Target, a tRNA-binding domain-containing protein from Archaeoglobales: MKFEDIIELLRAKGYEVEYGLTISFDVSGETFKAFADAIAVVNGSRHILVKREEVARPLTPLERRTIAIARLFNVFGFAILTNEVEVSVLDVLNGKRVSIEEIPNADEVLLRQIDFDEEREKRIVAAIGSIRCSCCEDRCTI

Starting design, a 70-residue minibinder: NRSWEKEWKMLFQDFEDLFKEFNRMLEWMKRNREKLKNERFREDILDFFREYQKWYISLLRRFLRLLRAQ

The two are predicted to dock like this:
Amino acid sequence: MKFEDIIELLRAKGYEVEYGLTISFDVSGETFKAFADAIAVVNGSRHILVKREEVARPLTPLERRTIAIARLFNVFGFAILTNEVEVSVLDVLNGKRVSIEEIPNADEVLLRQIDFDEEREKRIVAAIGSIRCSCCEDRCTI
Amino acid sequence: NRSWEKEWKMLFQDFEDLFKEFNRMLEWMKRNREKLKNERFREDILDFFREYQKWYISLLRRFLRLLRAQ
């Protein structure tokens, strides 16, 4: 399922979509950046994060990082990961893979706040993202 | 002191996350055993475990630093 197909699905369900968002955070004196290709919004509240990966890249190794990124963006509904061929839909609350049909229509969304250890999620993104980038460049965005 | 105890707590949490991720990857490989015939799939697995190794080494270094600070 391609990124554009996911966005069309979300809009058809009544979500508003924001694109190309970045957050920055520090872990042990180093600055890290996380990127969201899209965030689906309902009534001004973030609910779904979408991340786009390289074509045919396996998604399973990236799922825990994507959940952590979603939590750091204050997205507590779902995280959607696509490599343009496959799609993985993750429940951000419990980290469990679900089907795309479990994404509610925007008018059925039950917004909730989740207590999570923000610093632990930052360490997860930094650990996986830092290893993943293997770069010395300022542009290393996860 | 409280700083030392906090660092140990975070280290144990990070080891828990490291081992959870390892187990999740083993289960993924078991479920996708037939894809192991594919060279591209094997290279992606190797890339993951190279990243995992760096993460593990980083945690071990933190562990050793805390022991020396005794």

The binder's two helices lay across a site that combined nonpolar target residues (Pro58, Pro61, Ile124, Ala127, Ile128, Ile131) with several arginines, including Arg64, Arg120 and Arg123. All structures and outcomes here were computed, and none was measured in a lab.

## Variant 1: positions 25 and 44

Met25 to Phe in helix 1 and Asp44 to Ala in helix 2 together gave a large predicted gain. Phe25 kept methionine's contact with target Pro61 but left Thr60, while Ala44 stayed against target Pro58. An aromatic ring and an uncharged methyl group plausibly suited these prolines, though neither change was tested alone. Both entered the working design.

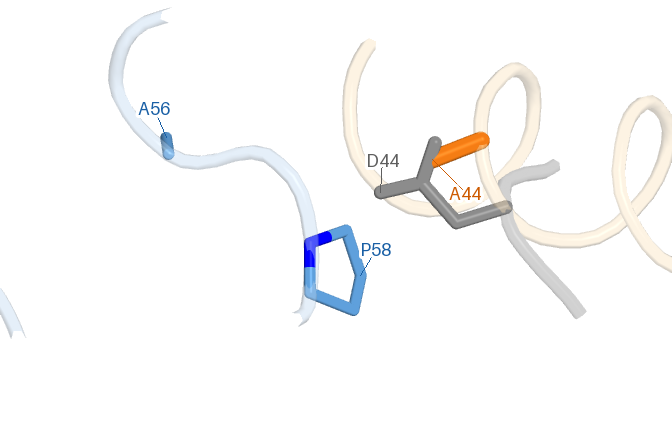
Asp44 to Ala near target Ala56 and Pro58, with the old side chain gray, the new one orange and target residues blue. In every panel, a dashed line is a polar contact in that particular model; the text follows the consensus of the predictions, so the two can differ.

## Variant 2: position 52

Tyr52 to Trp, in helix 2, was predicted to destabilize the complex severely. The tyrosine had only grazed target Pro61, and tryptophan left no reliable binding arrangement, perhaps because its larger ring did not fit.

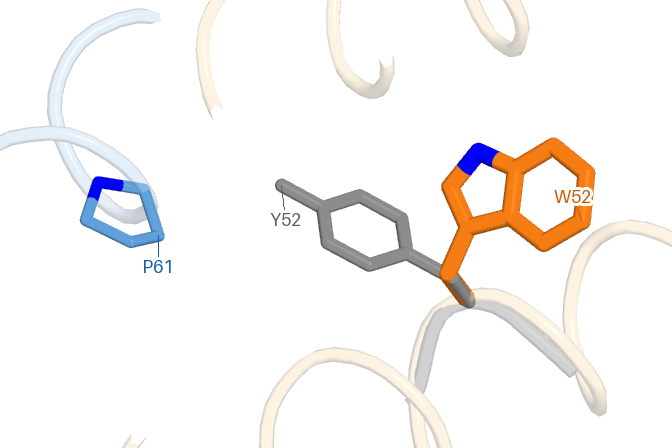
Tyr52 to Trp beside target Pro61.

## Variant 3: position 28

Trp28 to Tyr, in helix 1, was predicted to stabilize the complex. Tyrosine still lay against target Pro58 and Thr60 but no longer reached Pro61. Binder Glu51 also traded a salt bridge with target Arg57 for a hydrogen bond to the Gly129 backbone. The smaller ring may have let the binder settle better, and it was kept.

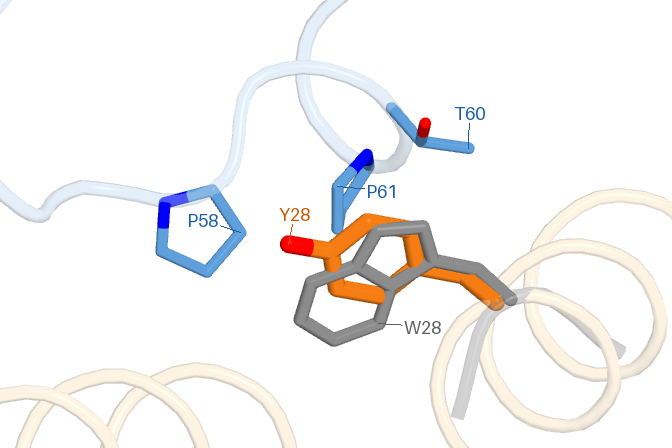
Trp28 to Tyr with target Pro58, Thr60 and Pro61.

## Variant 4: position 13

Changing Gln13 to Asp in helix 1 made no appreciable predicted difference. Aspartate added a salt bridge to the existing contact with target Arg120, but sat near target Asp117, whose like charge may have offset the benefit. Gln13 stayed.

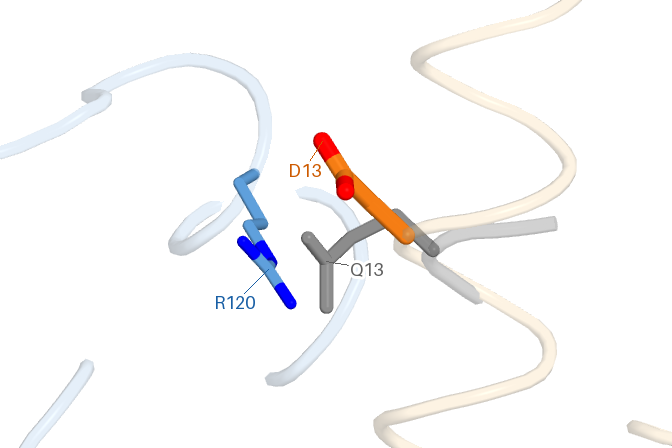
Gln13 to Asp beside target Arg120.

## Variant 5: positions 14 and 48

A large predicted loss followed Asp14 to Glu in helix 1 with Phe48 to Glu in helix 2. Glu14 preserved the salt bridge to target Arg123. Glu48 paired with target Arg57 and Arg65, but of phenylalanine's partners, Pro58, Pro61 and Leu62, it kept only Pro61. Putting a charge in that nonpolar patch was the likelier cause.

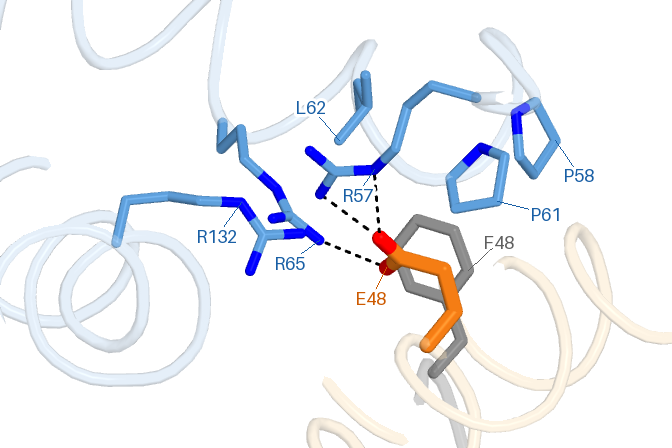
Phe48 to Glu among target Arg57, Pro58, Pro61, Leu62 and Arg65.

## Variant 6: position 51

Glu51 to Met, in helix 2, brought a predicted gain. Glutamate had hydrogen-bonded to the backbone of target Gly129 and Ser130. Methionine gave up those bonds, kept contact with target Ile131 and added Ile128, while binder Phe48 also reached Ile131. A flexible nonpolar chain apparently suited the isoleucines better, and Met51 joined the working design.

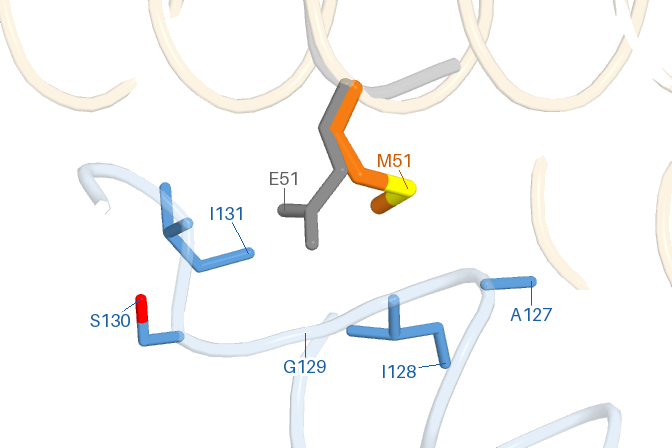
Glu51 to Met along target Ile128, Gly129, Ser130 and Ile131.

## Variant 7: position 21

Glu21 to Arg, in helix 1, was predicted to destabilize the complex strongly. Both side chains lay against target Arg64, so the change set two positive charges together, probably an unfavorable pairing. Nearby, binder Arg24 lost its bonds to target Thr60 and Glu63.

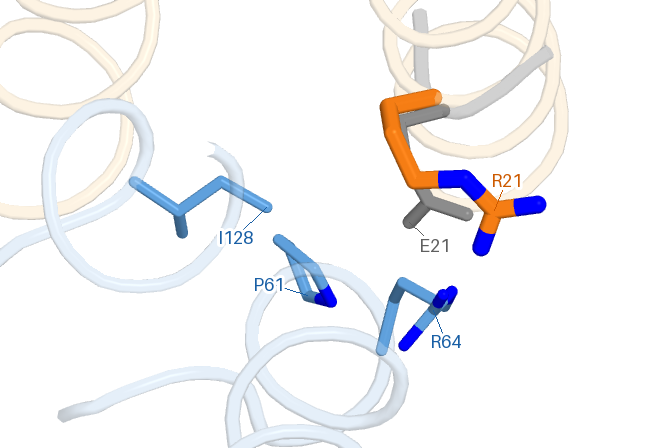
Glu21 to Arg near target Pro61, Arg64 and Ile128.

## Variant 8: positions 14 and 48

Combining Asp14 to Asn with Phe48 to Leu produced a large predicted loss. Neutral asparagine lost the salt bridge to target Arg123 and scarcely met it. The smaller leucine held target Pro58, Pro61 and Ile131 but not Leu62. Either change could have contributed.

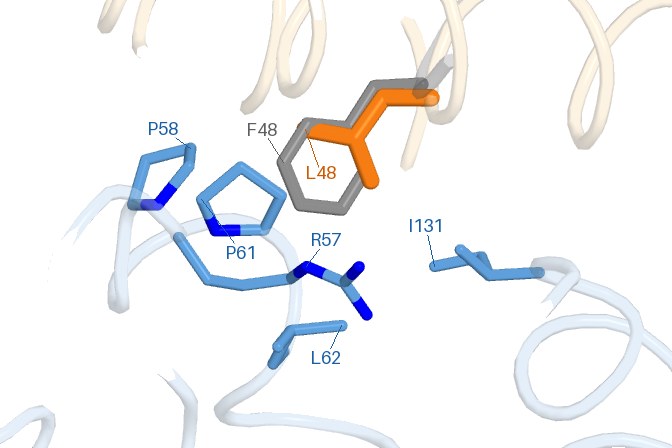
Phe48 to Leu among target Pro58, Pro61, Leu62 and Ile131.

## Variant 9: positions 10 and 28

Met10 to Trp with Tyr28 to Val, both in helix 1, was predicted to destabilize the complex greatly. Methionine had rested on target Arg123, and tyrosine on Pro58 and Thr60. The variant had no dependable docked position, so added bulk at 10 could not be separated from the lost ring at 28.

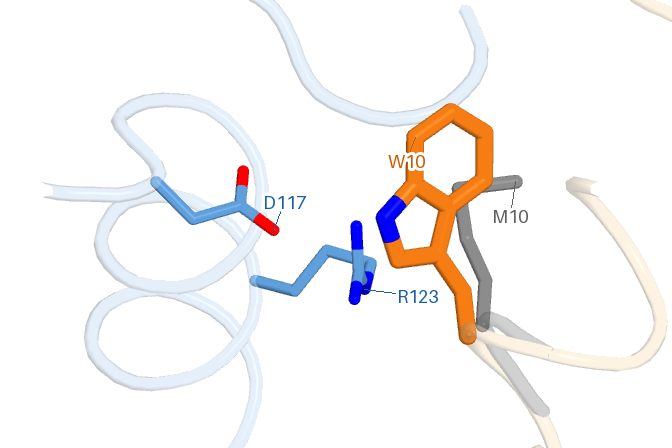
Met10 to Trp near target Asp117 and Arg123, overlaid on the earlier design's pose.

## Variant 10: positions 13 and 21

The predicted loss was large for Gln13 to Arg together with Glu21 to Arg. The original residues had touched target Arg120 and Arg64, respectively, and no trustworthy complex emerged after the changes. Charge repulsion was plausible at both spots, but Arg21 alone had already been very costly.

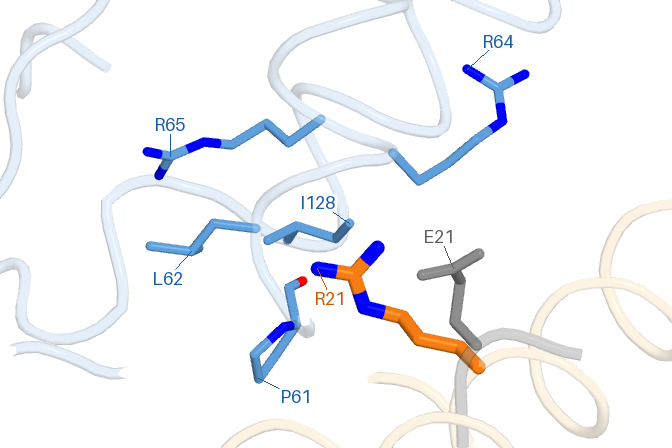
Glu21 to Arg near target Pro61, Arg64 and Arg65, overlaid on the earlier design's pose.

## Variant 11: positions 35 and 62

Lys35 to Gln in helix 1 and Arg62 to Lys in helix 2 left predicted stability about level. The first removed a salt bridge to target Glu86, and the second removed a close approach to the like charge of target Arg123. Both effects may have been minor, or they canceled. Neither change was kept.

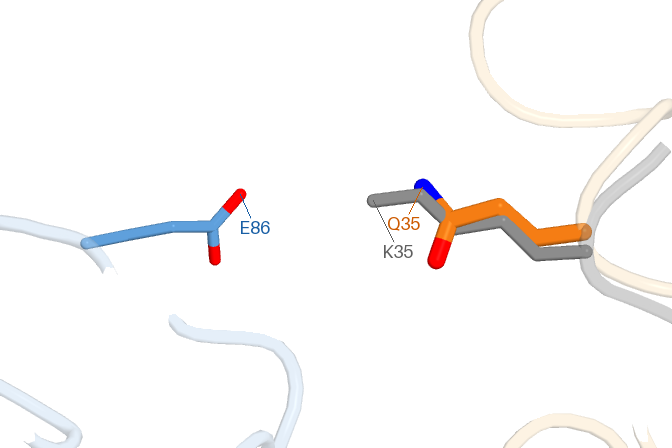
Lys35 to Gln beside target Glu86.

## Variant 12: position 24

Arg24 to Glu, in helix 1, was essentially neutral in the prediction. Arginine had bonded to the target's Thr60 backbone and Glu63, but also sat near positively charged Arg97. Glutamate made no lasting contact, suggesting that these interactions had added little overall. Arg24 remained.

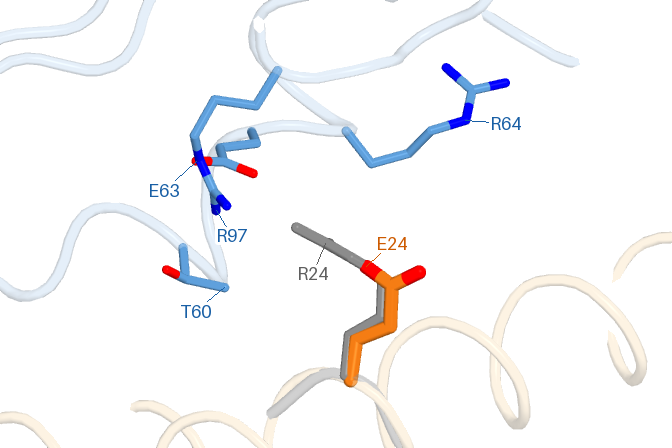
Arg24 to Glu near target Thr60, Glu63 and Arg97.

## Variant 13: position 52

With Tyr52 to Phe, predicted stability hardly moved. The faint contact with target Pro61 disappeared, so both it and the hydroxyl seemed dispensable. The working design retained tyrosine.

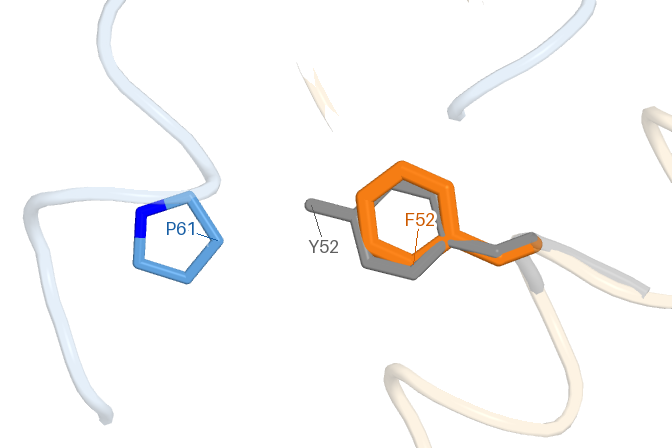
Tyr52 to Phe beside target Pro61.

## Variant 14: position 40

Arg40 to Lys, in helix 2, gave neither a predicted gain nor a loss and was set aside. Arginine had only brushed target Val55, and lysine found no steady partner, consistent with a peripheral position.

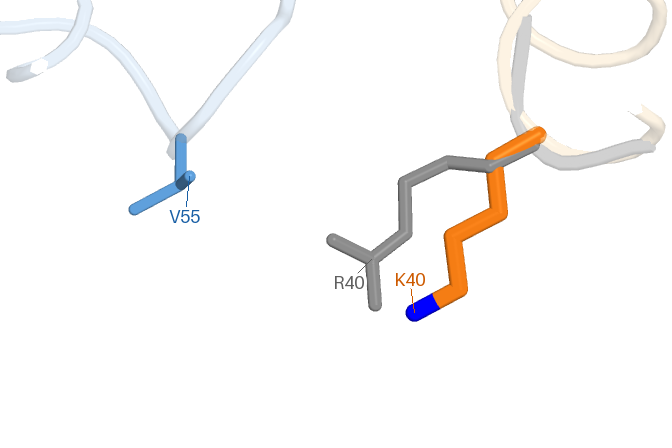
Arg40 to Lys beside target Val55.

## Variant 15: position 28

Tyr28 to Lys caused a large predicted loss. With the ring that had covered target Pro58 and Thr60 gone, the binder could not be placed with confidence. A flexible, charged chain was probably a poor substitute for that flat surface.

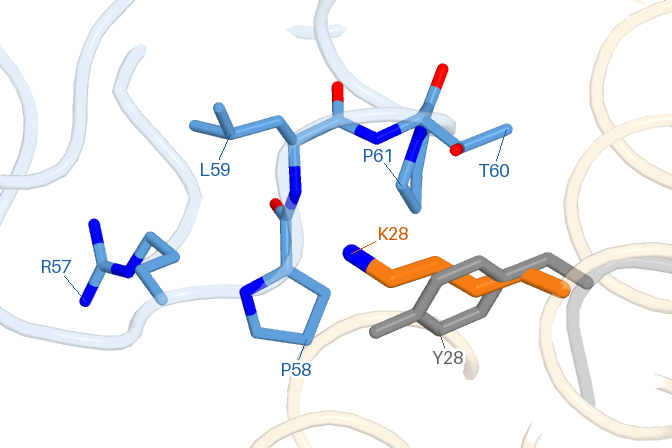
Tyr28 to Lys near target Pro58 and Thr60, overlaid on the earlier design's pose.

## Variant 16: position 10

The prediction was about unchanged for Met10 to Glu. Glutamate lay against target Arg123 as methionine had, and added a salt bridge. Binder Asp14 already paired with that arginine, perhaps leaving little to gain. Met10 stayed.

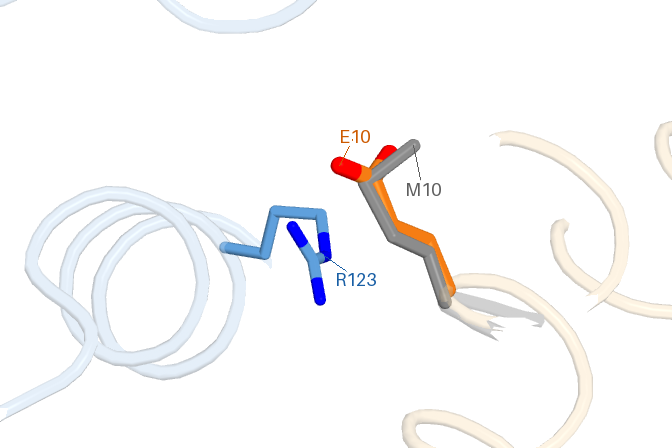
Met10 to Glu beside target Arg123.

## Variant 17: position 55

Trp55 to Arg, in helix 2, was predicted to destabilize the complex. Tryptophan had covered target Ala127 and Ile128, whereas arginine touched only Ala127. The loss probably reflected poorer coverage of this nonpolar stretch of helix.

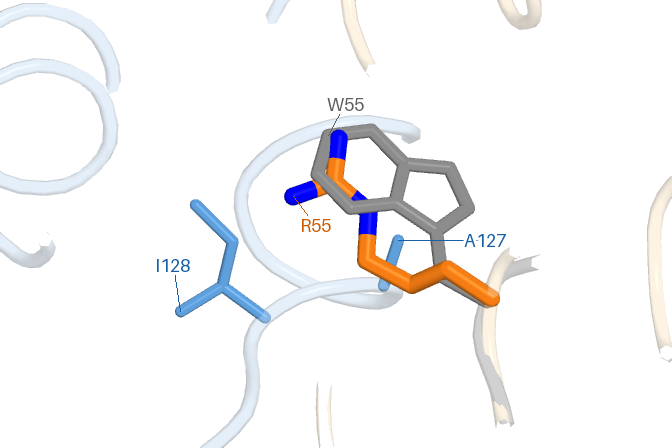
Trp55 to Arg against target Ala127 and Ile128.

## Variant 18: positions 14 and 51

Asp14 to Asn with Met51 to Glu amounted to a predicted loss. Asparagine again forfeited the salt bridge to target Arg123. Glutamate regained a hydrogen bond to the target's Gly129 backbone but left Ile128. This reversed the favorable change of variant 6, so the cost of Asn14 itself remained uncertain.

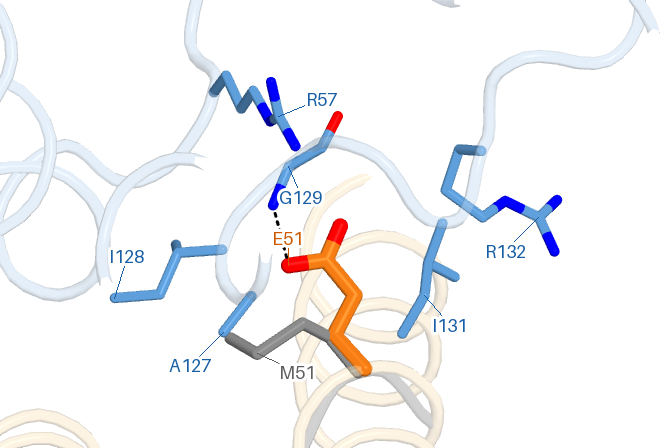
Met51 to Glu along target Ile128, Gly129 and Ile131.

## The resulting design

The best design carried Met25 to Phe, Trp28 to Tyr, Asp44 to Ala and Glu51 to Met, a large predicted gain over the start, and its interface was modelled with confidence.

Final sequence: NRSWEKEWKMLFQDFEDLFKEFNRFLEYMKRNREKLKNERFREAILDFFRMYQKWYISLLRRFLRLLRAQ

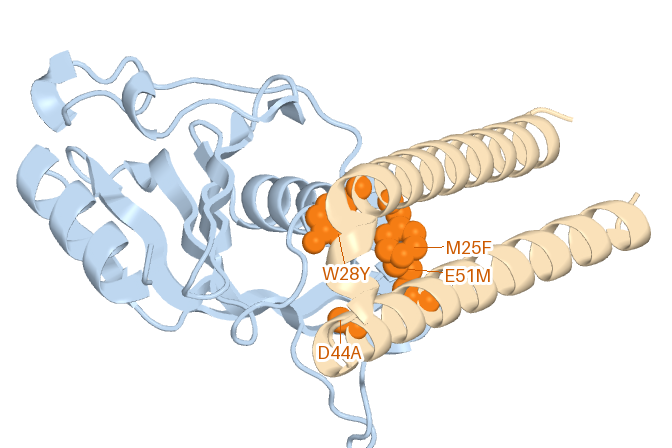
The final complex, with the target pale blue, the binder pale orange and side chains that differ from the start as orange spheres.

## What the predictions favored

The predictions favored nonpolar coverage of two target patches. Around Pro58 and Pro61, the binder used aromatic rings at 25, 28 and 48 and a small alanine at 44. Tyrosine did best at 28, while the evidence for the other three came only from paired changes. Along target Ala127, Ile128 and Ile131, methionine was preferred at binder position 51 and tryptophan at 55.

Among the polar contacts, acidic binder residues faced target arginines: Glu21 at Arg64, Asp17 at Arg120 and Asp14 at Arg123, though Asp17 was never varied and Asp14 never alone. Extra salt bridges from positions 10 and 13 brought no predicted gain, and the changes tried at 24, 35, 40 and 62 were tolerated. The predictions argued against arginine at 21, tryptophan at 52, and charged side chains at 28, 51, 55 and probably 48.